Engineer: The target is a bacterial DinB family protein: MQRAAIAEARAFDSWQDYQAALKRAIAPLTAEQLQRRLLPGLRTPGEIAEHIVFGRALHLHRTLGEQAEELTLLLRWGDADDPPHTATEILQGLELTWRFITGCLMRGSSTEAIPEEEIPIMQTIWGLLDHDLPHAGELSLLLGVAGLPGVEI

The starting design is a 76-residue minibinder: SKYEKEFEEMVELIFKSKEGAKKAEKMVAEIIKHPEELTEEDAQKLLIILGMILAQKFFGKQPGPEDFLKDRAGRL

A model of the two together, with the target as the first chain:
Amino acid sequence: MQRAAIAEARAFDSWQDYQAALKRAIAPLTAEQLQRRLLPGLRTPGEIAEHIVFGRALHLHRTLGEQAEELTLLLRWGDADDPPHTATEILQGLELTWRFITGCLMRGSSTEAIPEEEIPIMQTIWGLLDHDLPHAGELSLLLGVAGLPGVEI
Amino acid sequence: SKYEKEFEEMVELIFKSKEGAKKAEKMVAEIIKHPEELTEEDAQKLLIILGMILAQKFFGKQPGPEDFLKDRAGRL
Repeated sequence: MQRAAIAEARAFDSWQDYQAALKRAIAPLTAEQLQRRLLPGLRTPGEIAEHIVFGRALHLHRTLGEQAEELTLLLRWGDADDPPHTATEILQGLELTWRFITGCLMRGSSTEAIPEEEIPIMQTIWGLLDHDLPHAGELSLLLGVAGLPGVEI
Repeated sequence: SKYEKEFEEMVELIFKSKEGAKKAEKMVAEIIKHPEELTEEDAQKLLIILGMILAQKFFGKQPGPEDFLKDRAGRL
């Protein structure tokens, strides 16, 4: 009982710390910095950050259905002709998706076992982290190449 | 690649501890001071390494659904 609640509290705090660090890295970026092609064969910082938002929105929307209809506008970020977004827009996407992530994590903060019908939701939330982290590493690499702070300095 | 030994060392450091991940991060910072010397393969390996660094620094390990469910379940 107490171990499960402590593990969830640690998972939530780690997610919150990661989310804050990601936002801090993106917040000061100009459009030029976001669109800069820094290494051959790699995406720009903006493309990576937009992909993080899109990946979160896609999987949350598919898992939560009608509860996540607000995320539908972010699904367009996966379109090849979607124009580049500003740091402000990317932060808004990270914040919106974060609200759904925390909503799911807070369900599991009780001392009770996770209901069986919530297991797919929790698997999705941990899958978002697995998707986020490689791309956050990619973003940190590109920002470092540009002489800028990465995700958590 | 000329960085293969450094890549192997960084993976070992990250696997050991958060302090090792911080040292690996400093090694990445030195490597990327000369980005023109990176092959595409080097850059791909650095992406993986930085993802591993973030996972160690923020999470101590990459938690998976199985780890989370095991901590919450005493049930079968």

How does it sit?

Analyst: Every structure here is a computed model, and every effect on binding is predicted from those models rather than measured. The binder's third helix supplies much of the interface. Its Leu46, Leu47, Leu50 and Leu54 lie along the target helix bearing Ala136, Gly137, Glu138 and Leu141, while its Phe58 and Phe59 meet the target helix around Tyr18. Binder Ile32 and Pro35 rest against target Val145, and the binder's fourth helix reaches target Trp126 and Glu8.

Engineer: In that fourth helix, binder Arg72 forms a salt bridge with target Glu8. How would you rate p.Arg72Pro for binding?

Analyst: Neutral, most likely, so the starting design remains the current lead. The predicted pose shifts and proline finds no steady partner, but binder Phe68 gains target Leu133 and Pro134, which may offset the lost bridge.

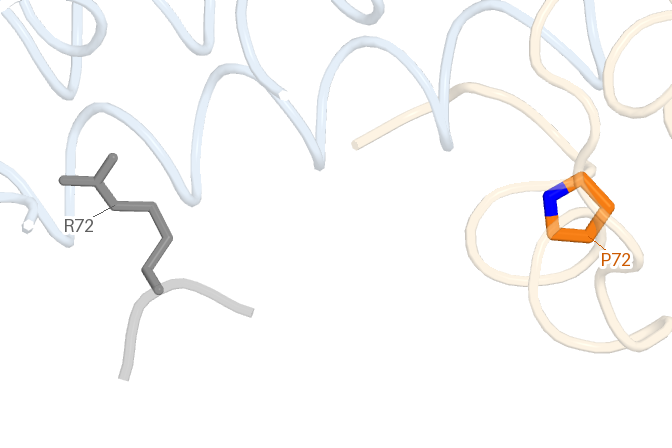
The p.Arg72Pro site, with the old binder laid onto the new pose, the old side chain gray and the new orange; target residues, blue elsewhere, are too distant to draw. Here and below, any dashes link polar atoms that lie close in one sampled model; the text counts only contacts that most of the models share.

Engineer: Binder Phe58 lies against target Asp17, Tyr18 and Ala21, and its backbone hydrogen-bonds to target Ser14. Does p.Phe58Arg disrupt association?

Analyst: Yes, predicted association is severely disrupted. No reliable pose emerges, so there are no new contacts to describe. Presumably a flexible, charged side chain cannot replace the ring's broad nonpolar surface.

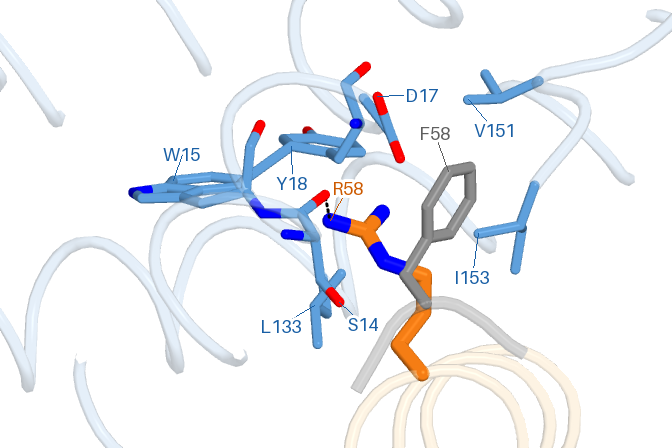
The p.Phe58Arg site, with target residues including Ser14, Asp17 and Tyr18.

Engineer: Binder Glu40, in helix 3, has no steady target contact. Would you expect p.Glu40Asp to loosen the hold?

Analyst: Yes, the modelled hold loosens. Aspartate keeps the charge on a shorter side chain and also lacks a partner. The pose shifts, but the contacts don't explain the loss.

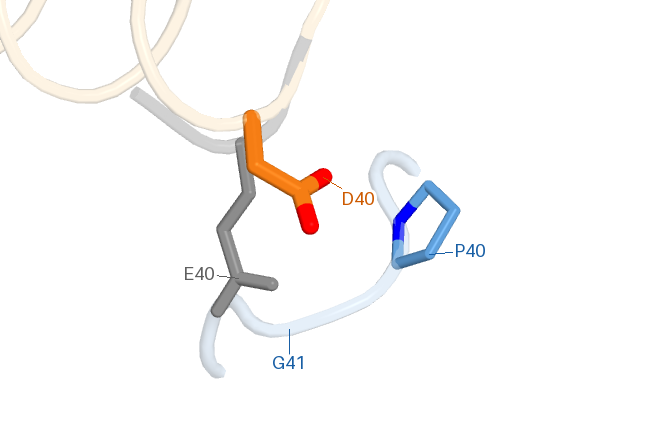
The p.Glu40Asp site, with target Pro40 and Gly41.

Engineer: Binder Lys61 sits in a loop without a steady partner, and binder Arg72 still pairs with target Glu8. Any binding penalty from p.Lys61Asp with p.Arg72Leu?

Analyst: None; it's a large predicted bonus, and this variant becomes the current lead. In a shifted pose, the leucine meets target Pro134 and the aspartate grazes target Arg10. Binder Gln62 gains hydrogen bonds to the backbone of target Arg10 and Ala11, while binder Leu47 leaves target Leu141. The loop and helix 4 may seat better, though neither substitution can take the credit alone.

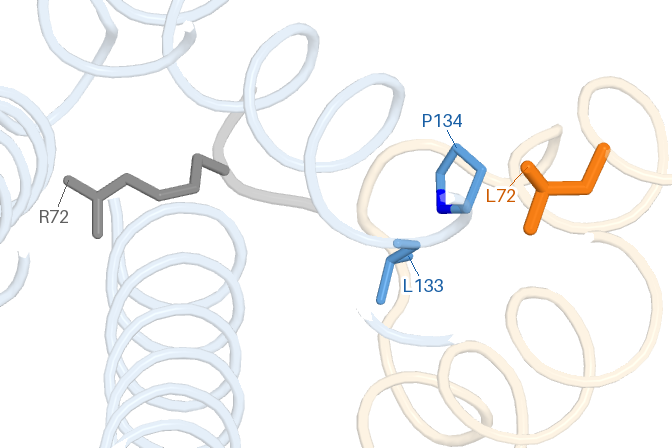
The p.Arg72Leu site, with target Leu133 and Pro134 and the old binder laid onto the new pose.

Engineer: Binder Phe68, in helix 4, now rests on target Leu129. Rate p.Phe68Tyr for binding.

Analyst: Very harmful, the prediction says. Tyrosine lies against target Asp130, Leu133 and Pro134 instead, and binder Leu72 loses target Pro134. The added hydroxyl may be costly to bury, pushing the ring into a poorer position.

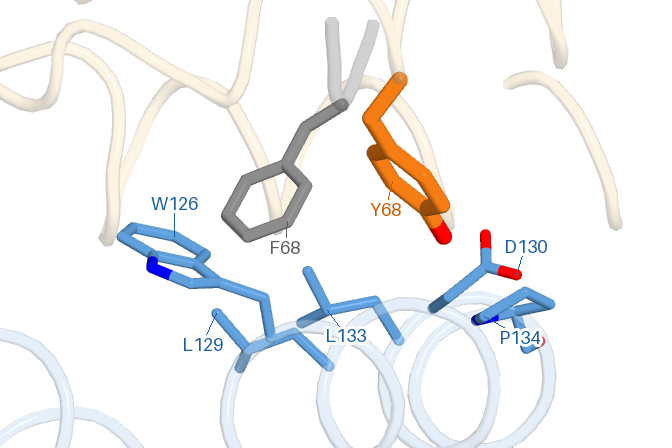
The p.Phe68Tyr site, with target Trp126, Leu129, Asp130, Leu133 and Pro134.

Engineer: Binder Leu50, in helix 3, covers target Gly137, Ser140 and Leu141. Does p.Leu50Tyr disrupt association?

Analyst: No, computed association is essentially unaffected, and the current lead stays. Tyrosine covers the same residues, perhaps because the target's glycine leaves room for a ring. Binder Leu72 loses target Pro134 here too, so that loss alone probably doesn't explain the previous variant.

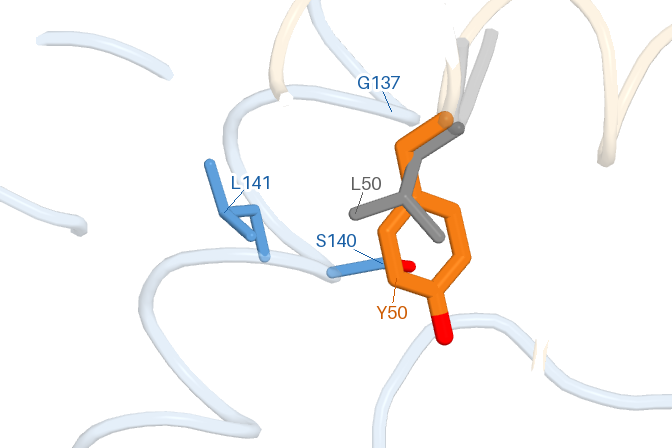
The p.Leu50Tyr site, with target Gly137, Ser140 and Leu141.

Engineer: In the current lead, binder Glu40 touches target Pro40, and binder Phe68 touches target Leu129. Would p.Glu40Ala with p.Phe68Tyr loosen the hold?

Analyst: Yes, it is expected to loosen greatly. Alanine makes no steady contact, and tyrosine again moves to target Asp130, Leu133 and Pro134. The tyrosine was damaging alone, so it could account for this result; alanine brings no rescue.

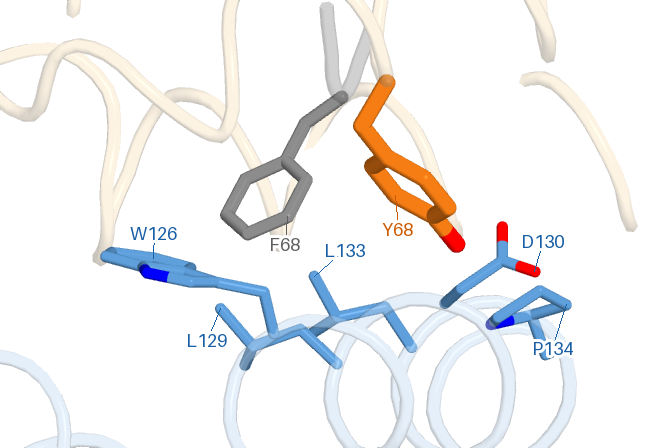
The p.Phe68Tyr site in the paired variant, with target residues including Leu129, Asp130 and Pro134.

Engineer: Binder Ala43, in helix 3, brushes target Leu39, Leu42 and Leu141. Any penalty from p.Ala43Phe together with p.Phe68Ile, which replaces the ring on target Leu129?

Analyst: Yes, a predicted penalty. The new phenylalanine settles on target Leu39, and isoleucine touches target Leu129 and Leu133. A branched side chain may fit there less well than a flat ring, but the two effects can't be separated.

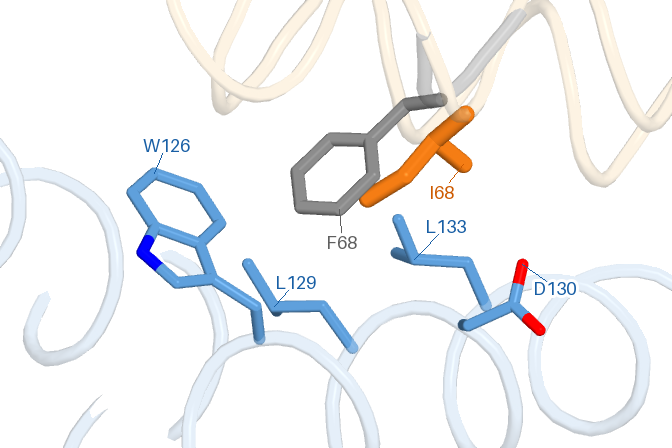
The p.Phe68Ile site, with target Trp126, Leu129, Asp130 and Leu133.

Engineer: Binder Asp71, in helix 4, sits near target Asp130, another negative charge. How do you rate p.Asp71Lys?

Analyst: Beneficial, going by the prediction, and it joins the current lead. Lysine forms a salt bridge with target Asp130. With no other contact changing, turning repulsion into attraction is the likely reason.

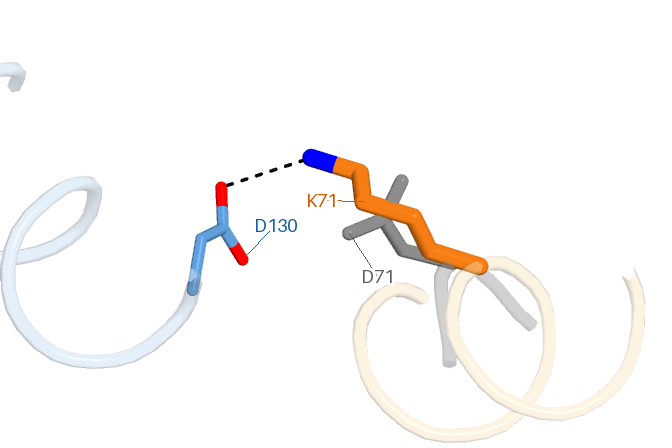
The p.Asp71Lys site, with target Asp130.

Engineer: Binder Leu47, in helix 3, leans on target Glu138. Does p.Leu47Asn disrupt association?

Analyst: No, predicted association is about the same, and leucine stays. Asparagine keeps that contact, although binder Ala43 loses target Leu42. A position beside a charged residue plausibly tolerates a polar side chain.

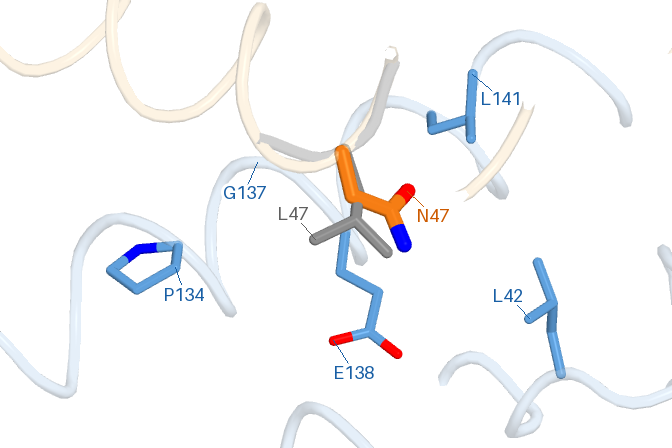
The p.Leu47Asn site, with target residues including Leu42, Glu138 and Leu141.

Engineer: The binder's loop residue Gln62 hydrogen-bonds to target Ser14 and the backbone of target Arg10 and Ala11. Would you expect p.Gln62Leu to loosen the hold?

Analyst: No, the modelled hold hardly changes, so the current lead stands. Leucine lies against target Arg10, Ala11 and Trp126, and this nonpolar contact may repay the lost hydrogen bonds.

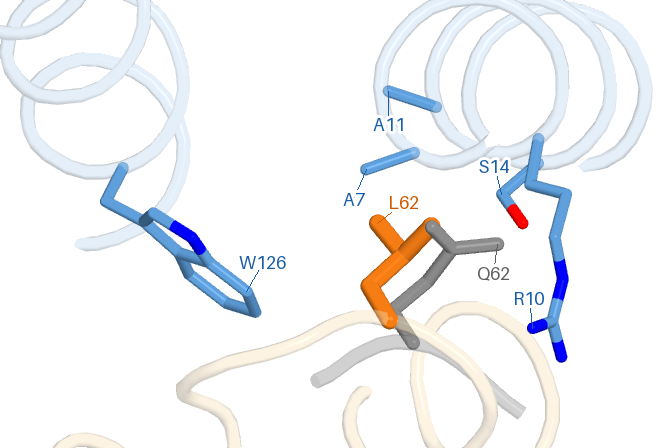
The p.Gln62Leu site, with target Ala7, Arg10, Ala11, Ser14 and Trp126.

Engineer: In the same loop, binder Asp61 skims target Arg10, and binder Pro63 skims target Ala7. Any penalty from p.Asp61Lys with p.Pro63Met?

Analyst: Yes, a heavy one is predicted. Lysine forms a salt bridge with target Asp130, which methionine just reaches, while binder Gln62 loses target Arg10 and Ala11. The loop seems to be drawn out of place, and a new salt bridge need not compensate for that. Either substitution could be responsible.

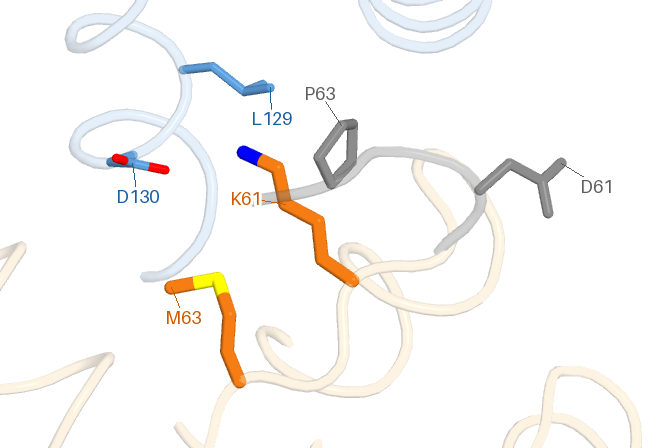
The p.Asp61Lys and p.Pro63Met sites, with target Leu129 and Asp130 and the old binder laid onto the new pose.

Engineer: Binder Gln44, in helix 3, lightly touches target Gly41 and Leu42, and binder Leu72 rests on target Pro134. Rate p.Gln44Ile with p.Leu72Phe.

Analyst: Neutral, by prediction, and neither is carried forward. Isoleucine only grazes target Leu42, and phenylalanine keeps target Pro134. Both seem to do much what their predecessors did.

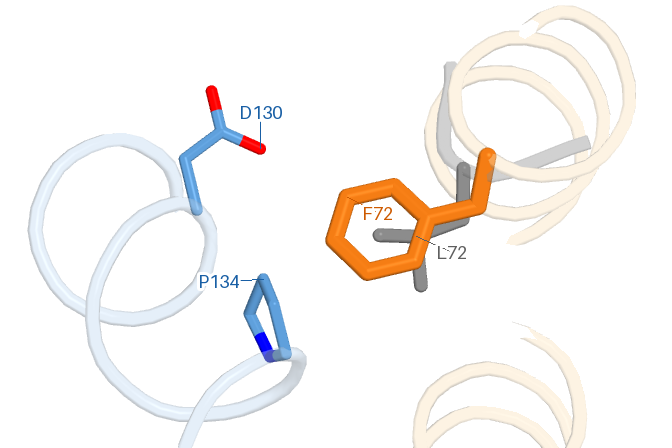
The p.Leu72Phe site, with target Asp130 and Pro134.

Engineer: Binder Leu54, in helix 3, nestles against target Ala136 and Val151. Does p.Leu54Phe disrupt association?

Analyst: Yes, modelled association suffers badly. The ring keeps both partners and adds target Tyr18, Leu133, Gly137 and Ile153. However, binder Phe58 loses target Asp17 and Ala21, and binder Leu50 loses target Ser140. The ring is probably too bulky, gaining contacts at its neighbours' expense.

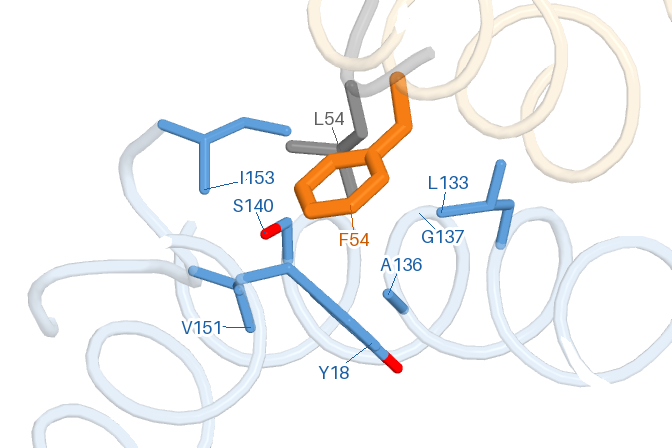
The p.Leu54Phe site, with target residues including Tyr18, Leu133, Ala136 and Val151.

Engineer: Binder Phe59, also in helix 3, sits among target Ser14, Trp15, Tyr18 and Leu129. Would p.Phe59Ile loosen the hold?

Analyst: Yes, the predicted hold loosens sharply, and the binder can't be placed with confidence. Isoleucine is hydrophobic too, but likely lacks the reach and flat face this aromatic pocket needs.

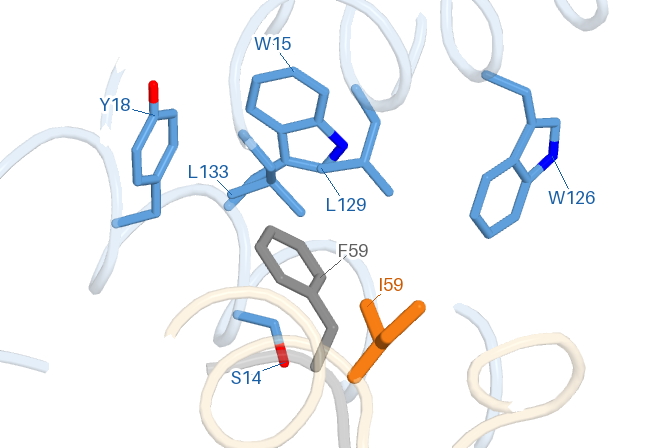
The p.Phe59Ile site, with target residues including Ser14, Trp15, Tyr18 and Leu129.

Engineer: Binder Pro63 just reaches target Ala7, and binder Leu72 lies on target Pro134. Any penalty from p.Pro63Leu with p.Leu72Glu?

Analyst: None predicted, and no bonus either, so neither is kept. The new leucine has no steady partner, and glutamate only brushes target Pro134. Binder Phe68 trades target Leu129 for Pro134, which may compensate. Neither replaced side chain looks essential.

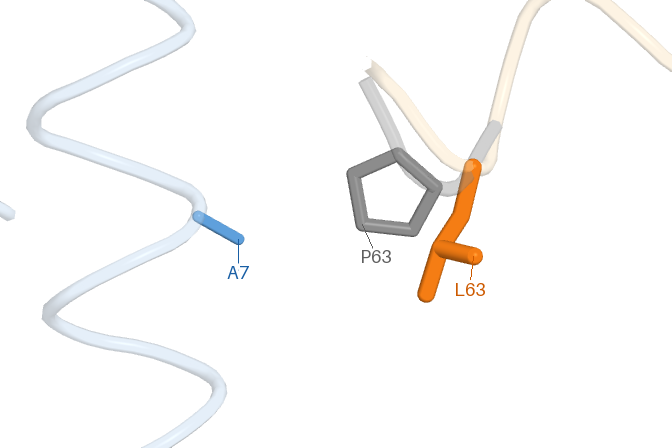
The p.Pro63Leu site, with target Ala7.

Engineer: Back to binder Leu54, against target Ala136 and Val151. How would you rate p.Leu54Ile?

Analyst: Beneficial for predicted binding, and this variant becomes the current lead. Isoleucine keeps both partners and adds target Tyr18 and Leu133, while binder Ala55 also gains target Leu133. The same volume, branched differently, seems to fill the space without phenylalanine's crowding.

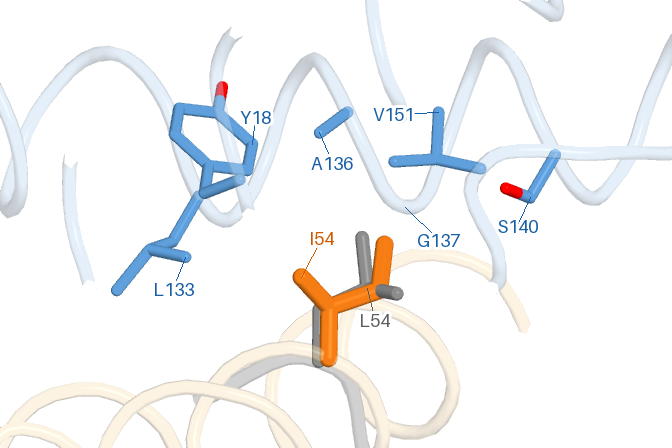
The p.Leu54Ile site, with target residues including Tyr18, Leu133, Ala136 and Val151.

Engineer: Binder Phe59 still contacts target Ser14, Trp15, Tyr18 and Leu129, while the binder's loop residue Glu66 has no steady partner. Does p.Phe59Leu with p.Glu66Asn disrupt association?

Analyst: Yes, strongly, according to the prediction. Leucine only skims target Ser14 and Leu133, asparagine finds no partner, and binder Ile54 and Ala55 lose target Leu133. Losing the ring is the likelier cause, given p.Phe59Ile, although this pair doesn't isolate it.

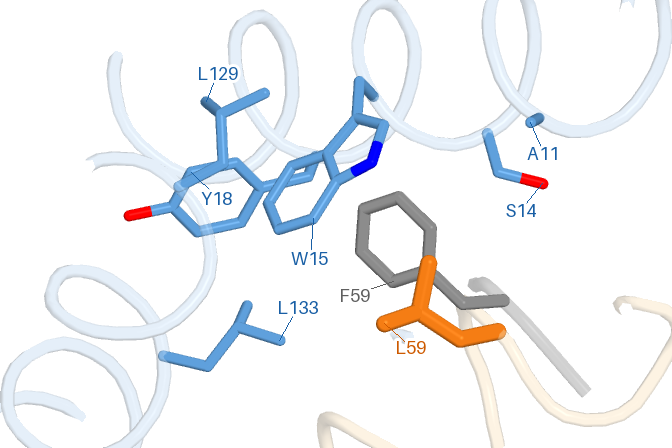
The p.Phe59Leu site, with target residues including Ser14, Trp15, Tyr18 and Leu133.

Engineer: Which design ranks best overall?

Analyst: The one carrying p.Leu54Ile, p.Lys61Asp, p.Asp71Lys and p.Arg72Leu. It has a confidently modelled interface and is predicted to bind far better than the start.

Its sequence is: SKYEKEFEEMVELIFKSKEGAKKAEKMVAEIIKHPEELTEEDAQKLLIILGMIIAQKFFGDQPGPEDFLKKLAGRL

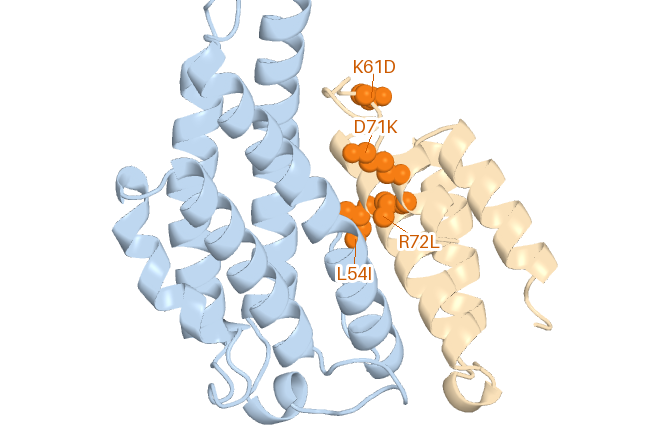
The whole final complex, with the target pale blue, the binder pale orange and side chains that differ from the start as orange spheres.

Engineer: What does this target want from a binder?

Analyst: The predictions favor a hydrophobic core of closely matched shapes. On the binder, that means Phe58 against target Asp17, Tyr18 and Ala21, Phe59 beside target Trp15 and Tyr18, and Ile54 among target Leu133, Ala136 and Val151. Binder position 68 does best with phenylalanine, along target Trp126, Leu129 and Leu133.

Around that core, they favor a positive charge at binder position 71, facing target Asp130, and the pairing of binder Asp61 with Leu72, whose separate contributions are unresolved. Binder positions 47, 50, 62 and 72 are more forgiving of the replacements tried.

They disfavor giving up the rings at binder positions 58 and 59, putting a ring at 54, or adding a hydroxyl at 68. Lysine at 61 with methionine at 63 also fares poorly. Extra contacts appear to be worth little when they unseat the neighbouring residues.